# Designing a nanobody against Csm2

The target is the CRISPR system Cms protein Csm2 from Butyricicoccus.

Target sequence: MTYNSYGNRSSRPQRNDRSGPRYDRKEQSSAVPEIKPLDVPEDYVDAAEQVMKHLGQPDRQNPSRLRFSITTSKIRNILTLVSDIYNVESRRTAETMLPESNAKLQMLRIRILYEAGRDERDVKPFVEKSKLLEYIKGIQMNREKFIQFAHYMEALVAYHRYYGGRD

Starting nanobody, numbered sequentially along the chain: QVQLQESGGGLVQPGGSLRLSCAASGTNLGIFVPGWYRQAPGKERELVASILSTGITLYAESVEGRFTISRDNVKNTLYLQMNSLKPEDTAMYYCRDWLTDSWGQGTQVTVSS

Folding the sequences together gives this model.
Amino acid sequence: MTYNSYGNRSSRPQRNDRSGPRYDRKEQSSAVPEIKPLDVPEDYVDAAEQVMKHLGQPDRQNPSRLRFSITTSKIRNILTLVSDIYNVESRRTAETMLPESNAKLQMLRIRILYEAGRDERDVKPFVEKSKLLEYIKGIQMNREKFIQFAHYMEALVAYHRYYGGRD
Amino acid sequence: QVQLQESGGGLVQPGGSLRLSCAASGTNLGIFVPGWYRQAPGKERELVASILSTGITLYAESVEGRFTISRDNVKNTLYLQMNSLKPEDTAMYYCRDWLTDSWGQGTQVTVSS
Repeated sequence: MTYNSYGNRSSRPQRNDRSGPRYDRKEQSSAVPEIKPLDVPEDYVDAAEQVMKHLGQPDRQNPSRLRFSITTSKIRNILTLVSDIYNVESRRTAETMLPESNAKLQMLRIRILYEAGRDERDVKPFVEKSKLLEYIKGIQMNREKFIQFAHYMEALVAYHRYYGGRD
Repeated sequence: QVQLQESGGGLVQPGGSLRLSCAASGTNLGIFVPGWYRQAPGKERELVASILSTGITLYAESVEGRFTISRDNVKNTLYLQMNSLKPEDTAMYYCRDWLTDSWGQGTQVTVSS
């Protein structure tokens, strides 16, 4: 006796309205991972070194140096906005950043997203490994968290140059 | 415009000391990775020392223990104290503001017997 395909047919359980549209669940489960807010680690200098060691490849002509896909000029564009904000916020003692400082920080966030999206070979790996977007999202108007982020950026640049990052 | 002016170079005997200064104008030495570089005849410019805004320093292996970089943010000036100088330290010394990619004119250091 051969079973027909009627046994393979099954009704899906009815979902209540709280389950939401499939578009929302599908987009969250299959879309680009959400950027989570993170704090810059206390040992951020060591963290910055490890980021640059991970991103660098041994230089065949000089084994004591690294080669980086990201150039100094690409990093420098990001640091200009950080420097502007730091020059203002580092001289303050308030807990909360100025509104105009935070506006510049959101412009930096957009700049990073744009540059990473258009340069998946050089900029995107740098942005992802260094967790810049996560750390920026973690600042949430907190002045001291911004200061720590700026010091982390400075450490990244220092190690990029130290290991042989090109201009 | 950013302007950097080095001073303090000269002729010195091996084992001697010099202190270089780099006065900056047009920008503050805030959160930047400023540093000293040098270029010996026939060689490429090389990084000698960098100092972070937090005071953390990085040195080329060839000068570590002999040179000390420092900064005075009130005077907007970067310093390089050079001790136990050797003939191989002979070079034109430049300060650089990394963020603006600005260089000074340089100051000559000559170490010879």

All structures and outcomes here are computed, with effects inferred by comparing predicted interfaces rather than measured.

## Design 1: Leu58Tyr

In which direction does Leu58Tyr push predicted binding?

Result: Downward. The nanobody's CDR2 Leu58 rests against target Ala158, whereas tyrosine finds no stable partner. Binder Ser53 gains contact with target Tyr86, but binder Leu52 loses target Ala155. The larger ring may fit this helix surface poorly.

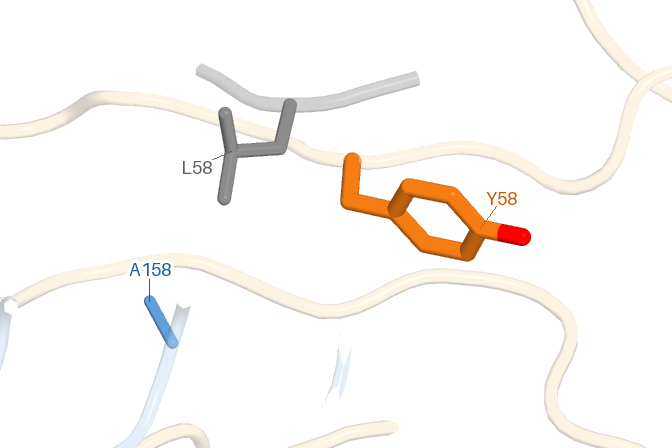
Leu58Tyr beside target Ala158, with the old side chain gray, the new one orange and target residues blue. Only one of the repeated predictions is pictured each time, with dashes for its possible hydrogen bonds; the discussion ignores those that don't recur across predictions.

## Design 2: Thr54Leu

How does Thr54Leu stack up against the current lead on predicted binding?

Result: Far behind it. CDR2 Thr54 touches target His151, and with leucine the model cannot place the nanobody reliably. A longer, wholly nonpolar side chain may not suit this spot.

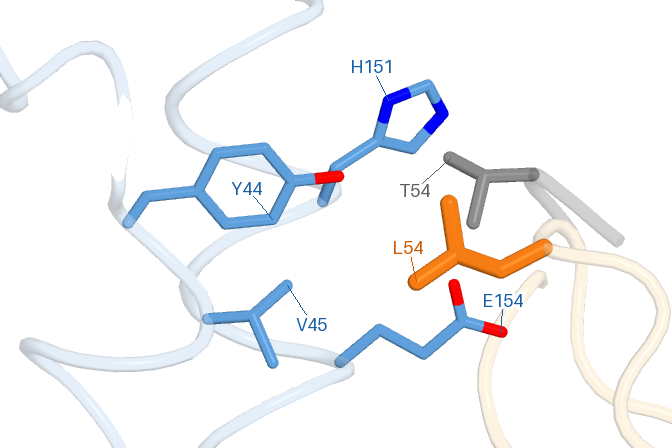
Thr54Leu with target Tyr44, Val45, His151 and Glu154.

## Design 3: Leu52Ile

Would swapping in Leu52Ile be an upgrade for predicted binding?

Result: No, a downgrade. CDR2 Leu52 covers target Glu154, Ala155 and Ala158, while isoleucine keeps only Glu154. New hydrogen bonds, from binder Ser53 to target His151 and binder Thr54 to target Tyr44, do not compensate. Branching nearer the backbone probably spoils the fit over the alanines.

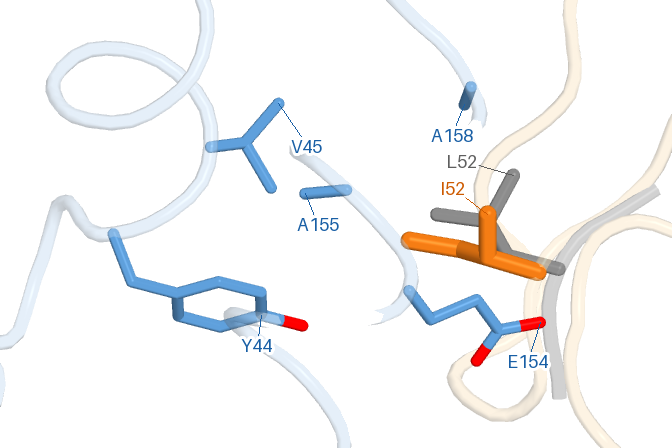
Leu52Ile with target Glu154, Ala155 and Ala158.

## Design 4: Pro34Asn

Is Pro34Asn predicted to be better, worse or a tie?

Result: Much better. Neither residue at this CDR1 position holds a steady contact with the target, but the changes spread. Binder Ile31 trades target Ala150 for Asn87, binder Val33 gains target Glu154, and binder Leu58 gains target Tyr159. Removing proline's backbone constraint may let the loop settle more favorably. This becomes the current lead.

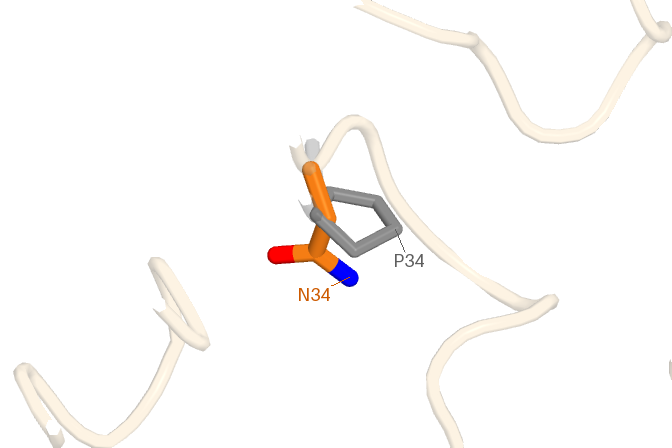
Pro34Asn, with no target residue close enough to be drawn.

## Design 5: Ile56Val

What happens to modelled binding with Ile56Val?

Result: It likely goes down. CDR2 Ile56 grazes target Tyr44 and Val45, and the shorter valine loses that touch. Even this light nonpolar contact seems to count.

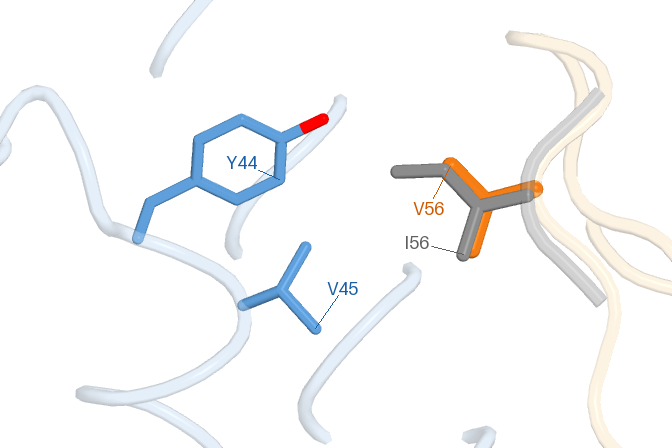
Ile56Val with target Tyr44 and Val45.

## Design 6: Val33Ile/Leu52Arg

How is Val33Ile/Leu52Arg expected to change binding?

Result: It erodes binding severely. In the current lead, CDR1 Val33 touches target Glu154 and Val157 and makes a backbone hydrogen bond to Glu154, while binder Leu52 meets target Glu154 and Ala155. The variant has no dependable placement. Added bulk or charge could be responsible, but this design cannot separate the mutations.

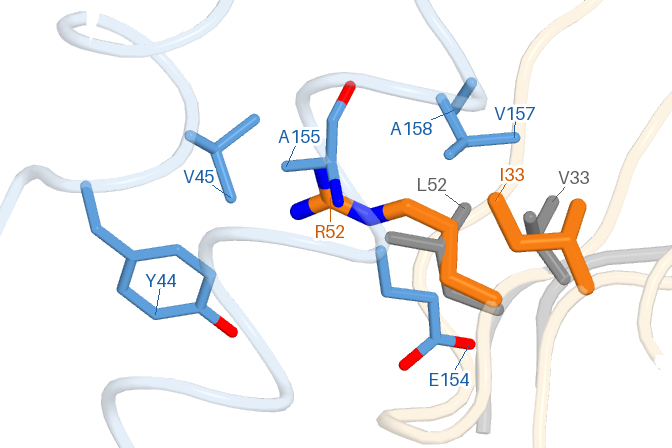
Val33Ile/Leu52Arg laid onto the earlier design's pose, with target Glu154, Ala155, Val157 and Ala158.

## Design 7: Ser53Asp

Which way does Ser53Asp move predicted binding?

Result: Sharply downward. CDR2 Ser53 hydrogen-bonds to target Glu154 through both backbone and side chain. Aspartate leaves the complex uncertain, plausibly because it replaces a small hydrogen-bond donor with a negative charge facing another.

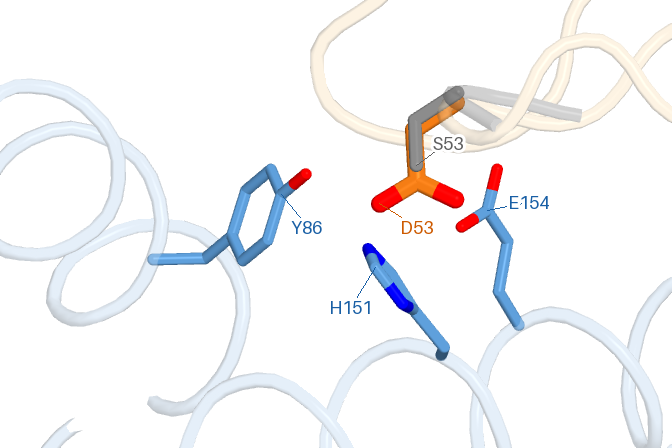
Ser53Asp laid onto the earlier design's pose, with target Tyr86, His151 and Glu154.

## Design 8: Leu58Lys

Where does Leu58Lys stand against the current lead on computed binding?

Result: Far behind it. Binder Leu58 now lies against target Ala158, Tyr159 and Tyr162, and lysine yields no convincing docked arrangement. This largely nonpolar patch probably favors leucine's shape and offers little to a charged tip.

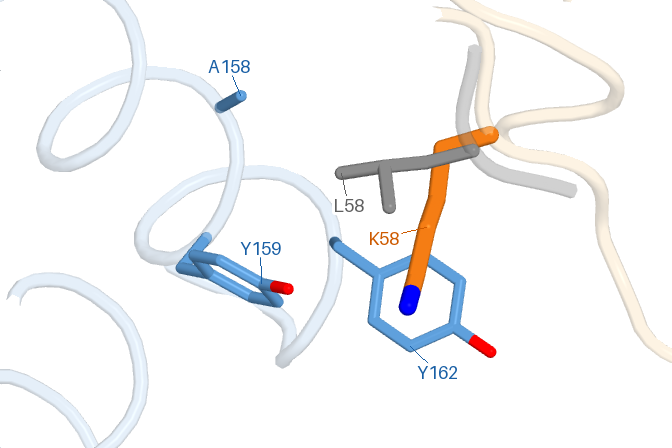
Leu58Lys with target Ala158, Tyr159 and Tyr162.

## Design 9: Leu52Thr/Ser53Phe

Suppose we swap in Leu52Thr/Ser53Phe. Is that a predicted upgrade?

Result: No, a large downgrade. The mutations remove the leucine touching target Glu154 and Ala155, along with the serine hydroxyl bonded to Glu154. The model settles on no trustworthy complex, and either change could be responsible.

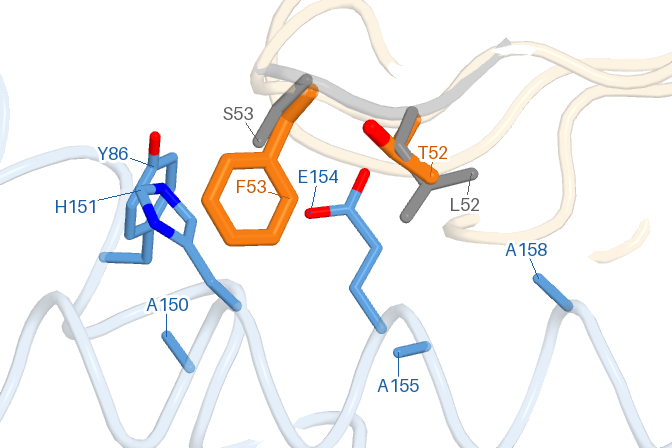
Leu52Thr/Ser53Phe laid onto the earlier design's pose, with target Tyr86, His151, Glu154, Ala155 and Ala158.

## Design 10: Trp98Phe

Which tag fits Trp98Phe on predicted binding: better, worse or tie?

Result: Better. CDR3 Trp98 touches target Thr72, Ile75, Arg76, Val157 and Arg161. Phenylalanine gives up Thr72 and Ile75 but keeps Val157, Arg161 and the backbone hydrogen bond to Arg76.

Binder Leu99 gains target Leu79, and binder Arg96 is no longer close to the like-charged target Arg76. Against that, binder Val33 loses target Val157, and binder Asp101 approaches target Asp167. The smaller ring may let CDR3 seat more comfortably. The mutation joins Pro34Asn in the current lead.

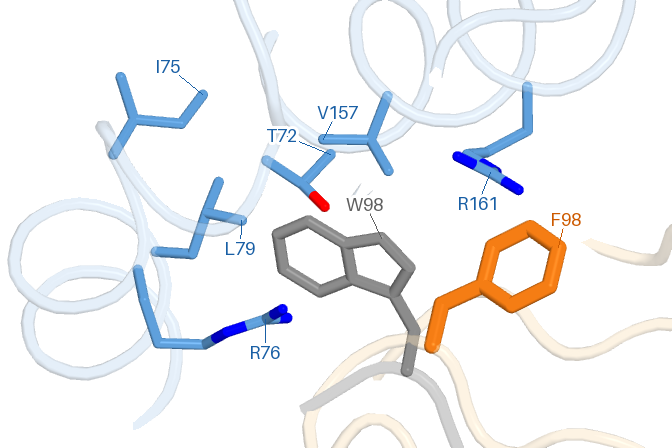
Trp98Phe with target Thr72, Ile75, Arg76, Leu79, Val157 and Arg161.

## Design 11: Leu58Val

What does Leu58Val do to modelled binding?

Result: It likely falls steeply. With valine, the nanobody's position becomes unreliable. Valine is nonpolar but may be too short to span target Ala158, Tyr159 and Tyr162 as leucine does. Taken with tyrosine and lysine, this suggests that shape matters alongside hydrophobicity.

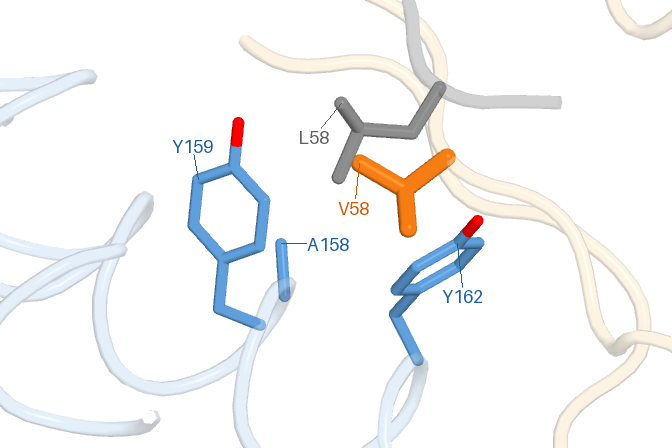
Leu58Val with target Ala158, Tyr159 and Tyr162.

## Design 12: Thr54Ser

How does Thr54Ser change predicted binding?

Result: It erodes binding. Serine still touches target His151, and binder Ser53 gains a hydrogen bond to target Tyr86. However, binder Leu52 loses target Ala158 and binder Leu58 loses target Tyr162. With both serine and leucine faring worse, threonine may be the size that keeps CDR2 aligned.

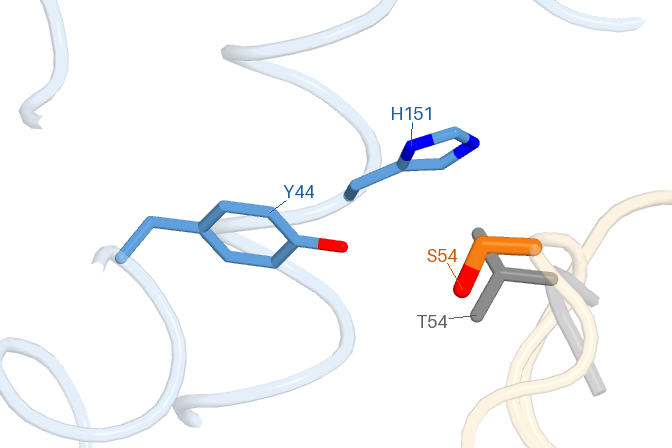
Thr54Ser with target Tyr44 and His151.

## Design 13: Leu52Arg

In which direction does Leu52Arg alone push computed binding?

Result: Sharply downward. Binder Leu52 covers target Glu154, Ala155 and Ala158, and arginine gives no reliable complex even without Val33Ile. Despite the nearby glutamate, a long charged side chain seems ill suited to the alanine surface.

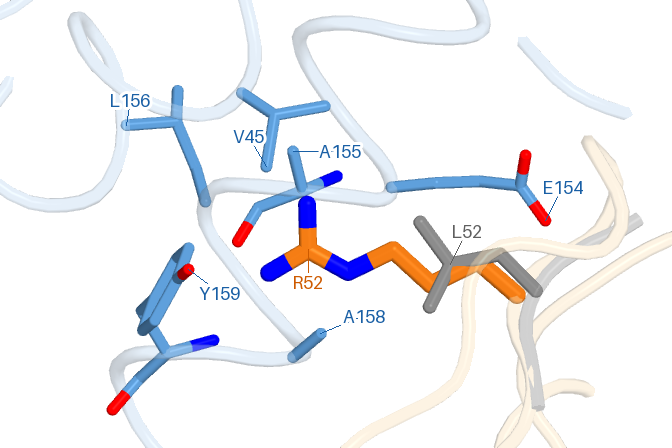
Leu52Arg laid onto the earlier design's pose, with target Val45, Glu154, Ala155, Ala158 and Tyr159.

## Design 14: Ser53Arg

How does Ser53Arg compare with the current lead on predicted binding?

Result: It falls far behind. Arginine could in principle form a salt bridge with target Glu154, yet the model cannot dock this variant with confidence. Serine's short-range hydrogen bonding appears to matter more than opposite charge.

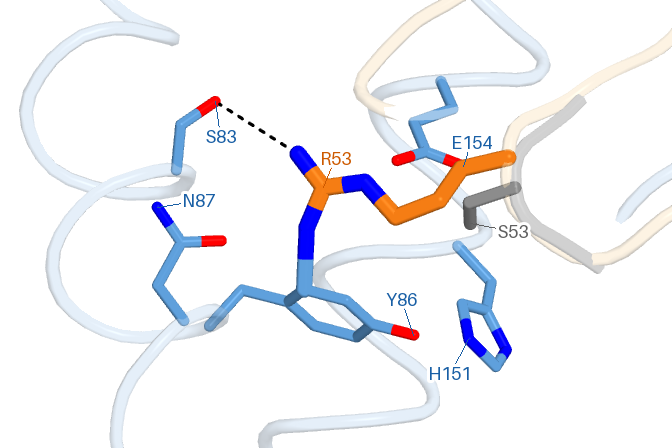
Ser53Arg with target Ser83, Tyr86, Asn87, His151 and Glu154.

## Design 15: Leu52Thr

Would Leu52Thr alone be an upgrade for modelled binding?

Result: No, a large downgrade. The binding arrangement is uncertain even with binder Ser53 intact. Threonine branches early, like isoleucine, and is also smaller and polar, so it probably cannot cover target Ala155 and Ala158 as leucine does.

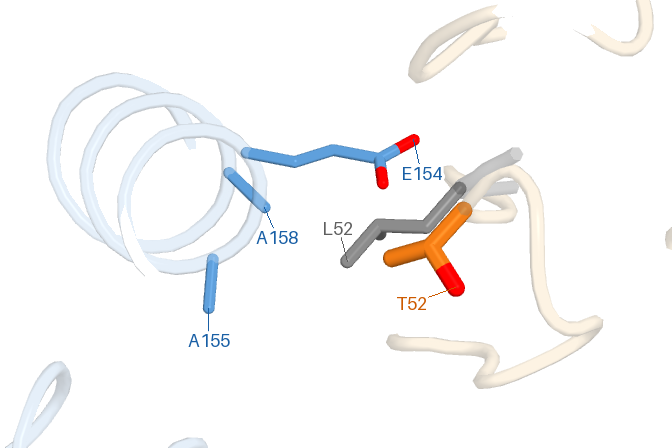
Leu52Thr with target Glu154, Ala155 and Ala158.

## Design 16: Ile56Asn/Tyr59Ala

Does Ile56Asn/Tyr59Ala come out better, worse or tied in the prediction?

Result: Worse. In CDR2, Asn56 still brushes target Val45 but loses Tyr44, while Ala59 grazes target Tyr162 as tyrosine did. Binder Arg96 again comes near target Arg76, a potential repulsion. Losing Tyr44 echoes Ile56Val, though neither mutation is isolated here.

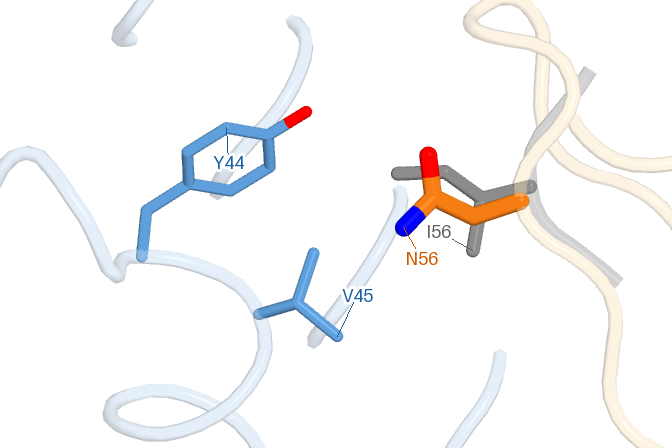
Ile56Asn with target Tyr44 and Val45.

## Design 17: Tyr59Lys/Arg96Lys

What happens to predicted binding with Tyr59Lys/Arg96Lys?

Result: It likely goes up. Binder Lys59 keeps the faint contact with target Tyr162. In CDR3, Lys96 preserves arginine's salt bridge to target Asp167 and remains near the like-charged target Arg161. Binder Val33 regains target Val157. These largely unchanged contacts do little to explain the gain, and neither mutation can be credited alone. Both enter the current lead.

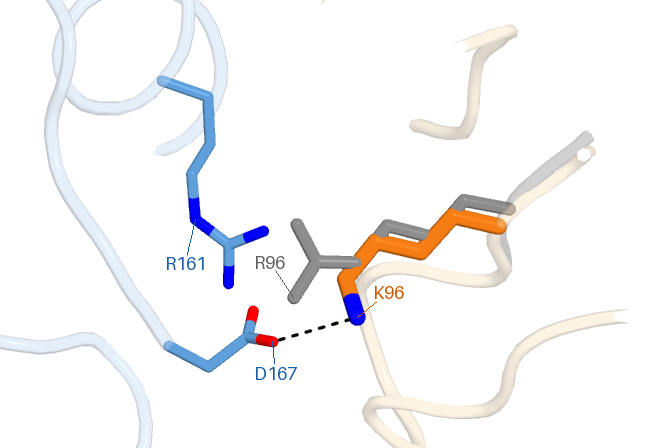
Arg96Lys with target Arg161 and Asp167.

## Design 18: Ser53His

How is Ser53His expected to change binding?

Result: It erodes binding severely. Histidine can donate a hydrogen bond, yet the model finds no credible placement. As with the other replacements, the likely problem is that a larger side chain cannot reproduce serine's close fit to target Glu154.

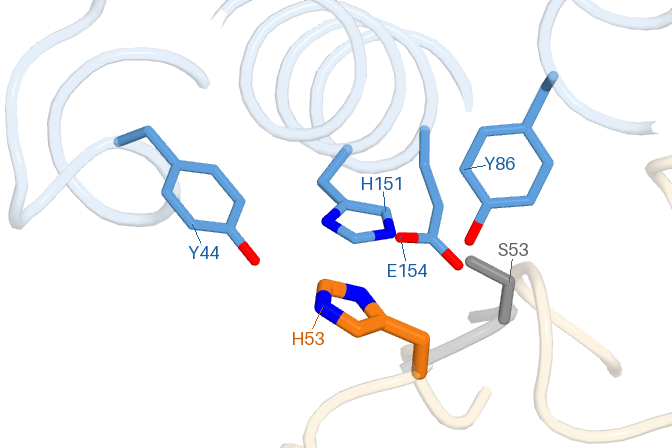
Ser53His with target Tyr44, Tyr86, His151 and Glu154.

## What Csm2 wants from a binder

The best design overall is design 17, carrying Pro34Asn/Tyr59Lys/Arg96Lys/Trp98Phe. It has a confidently modelled interface and is predicted to bind far better than the starting nanobody.

Final sequence: QVQLQESGGGLVQPGGSLRLSCAASGTNLGIFVNGWYRQAPGKERELVASILSTGITLKAESVEGRFTISRDNVKNTLYLQMNSLKPEDTAMYYCKDFLTDSWGQGTQVTVSS

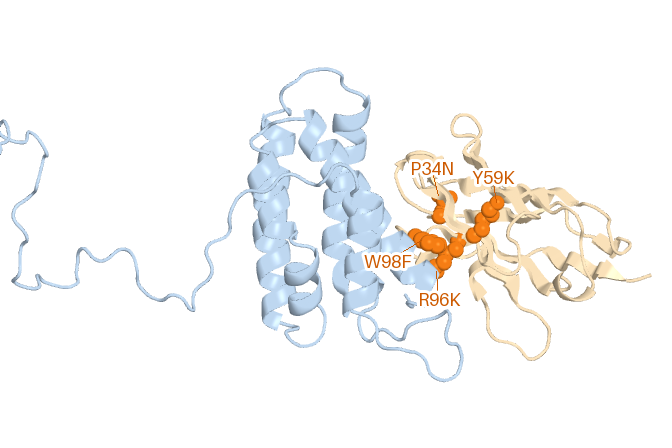
The final complex, with the target pale blue, the binder pale orange and side chains that differ from the start as orange spheres.

The predictions favor a closely fitted CDR2 along the target helix from His151 to Tyr162. They call for binder Leu52 over target Ala155 and Ala158, and binder Leu58 against target Ala158, Tyr159 and Tyr162. The small hydroxyl-bearing binder Ser53 hydrogen-bonds to target Glu154, binder Thr54 meets target His151, and binder Ile56 supplies nonpolar reach toward target Tyr44 and Val45.

In CDR1, asparagine is favored over proline at position 34, apparently indirectly. The nonpolar binder residues Ile31, Phe32 and Val33 make the contacts, with target Leu79, Tyr86, Asn87 and the Glu154 helix.

In CDR3, phenylalanine is favored over tryptophan at position 98, beside target Arg161. The backbones of binder Phe98 and Leu99 hydrogen-bond to target Arg76, which also forms a salt bridge with binder Asp101. A positive residue at binder position 96 pairs with target Asp167, and lysine there is supported only together with Lys59.

The predictions argue against charge at binder positions 52, 53 and 58, added bulk at 53 and 54, and even conservative swaps such as Leu52Ile, Thr54Ser, Ile56Val and Leu58Val.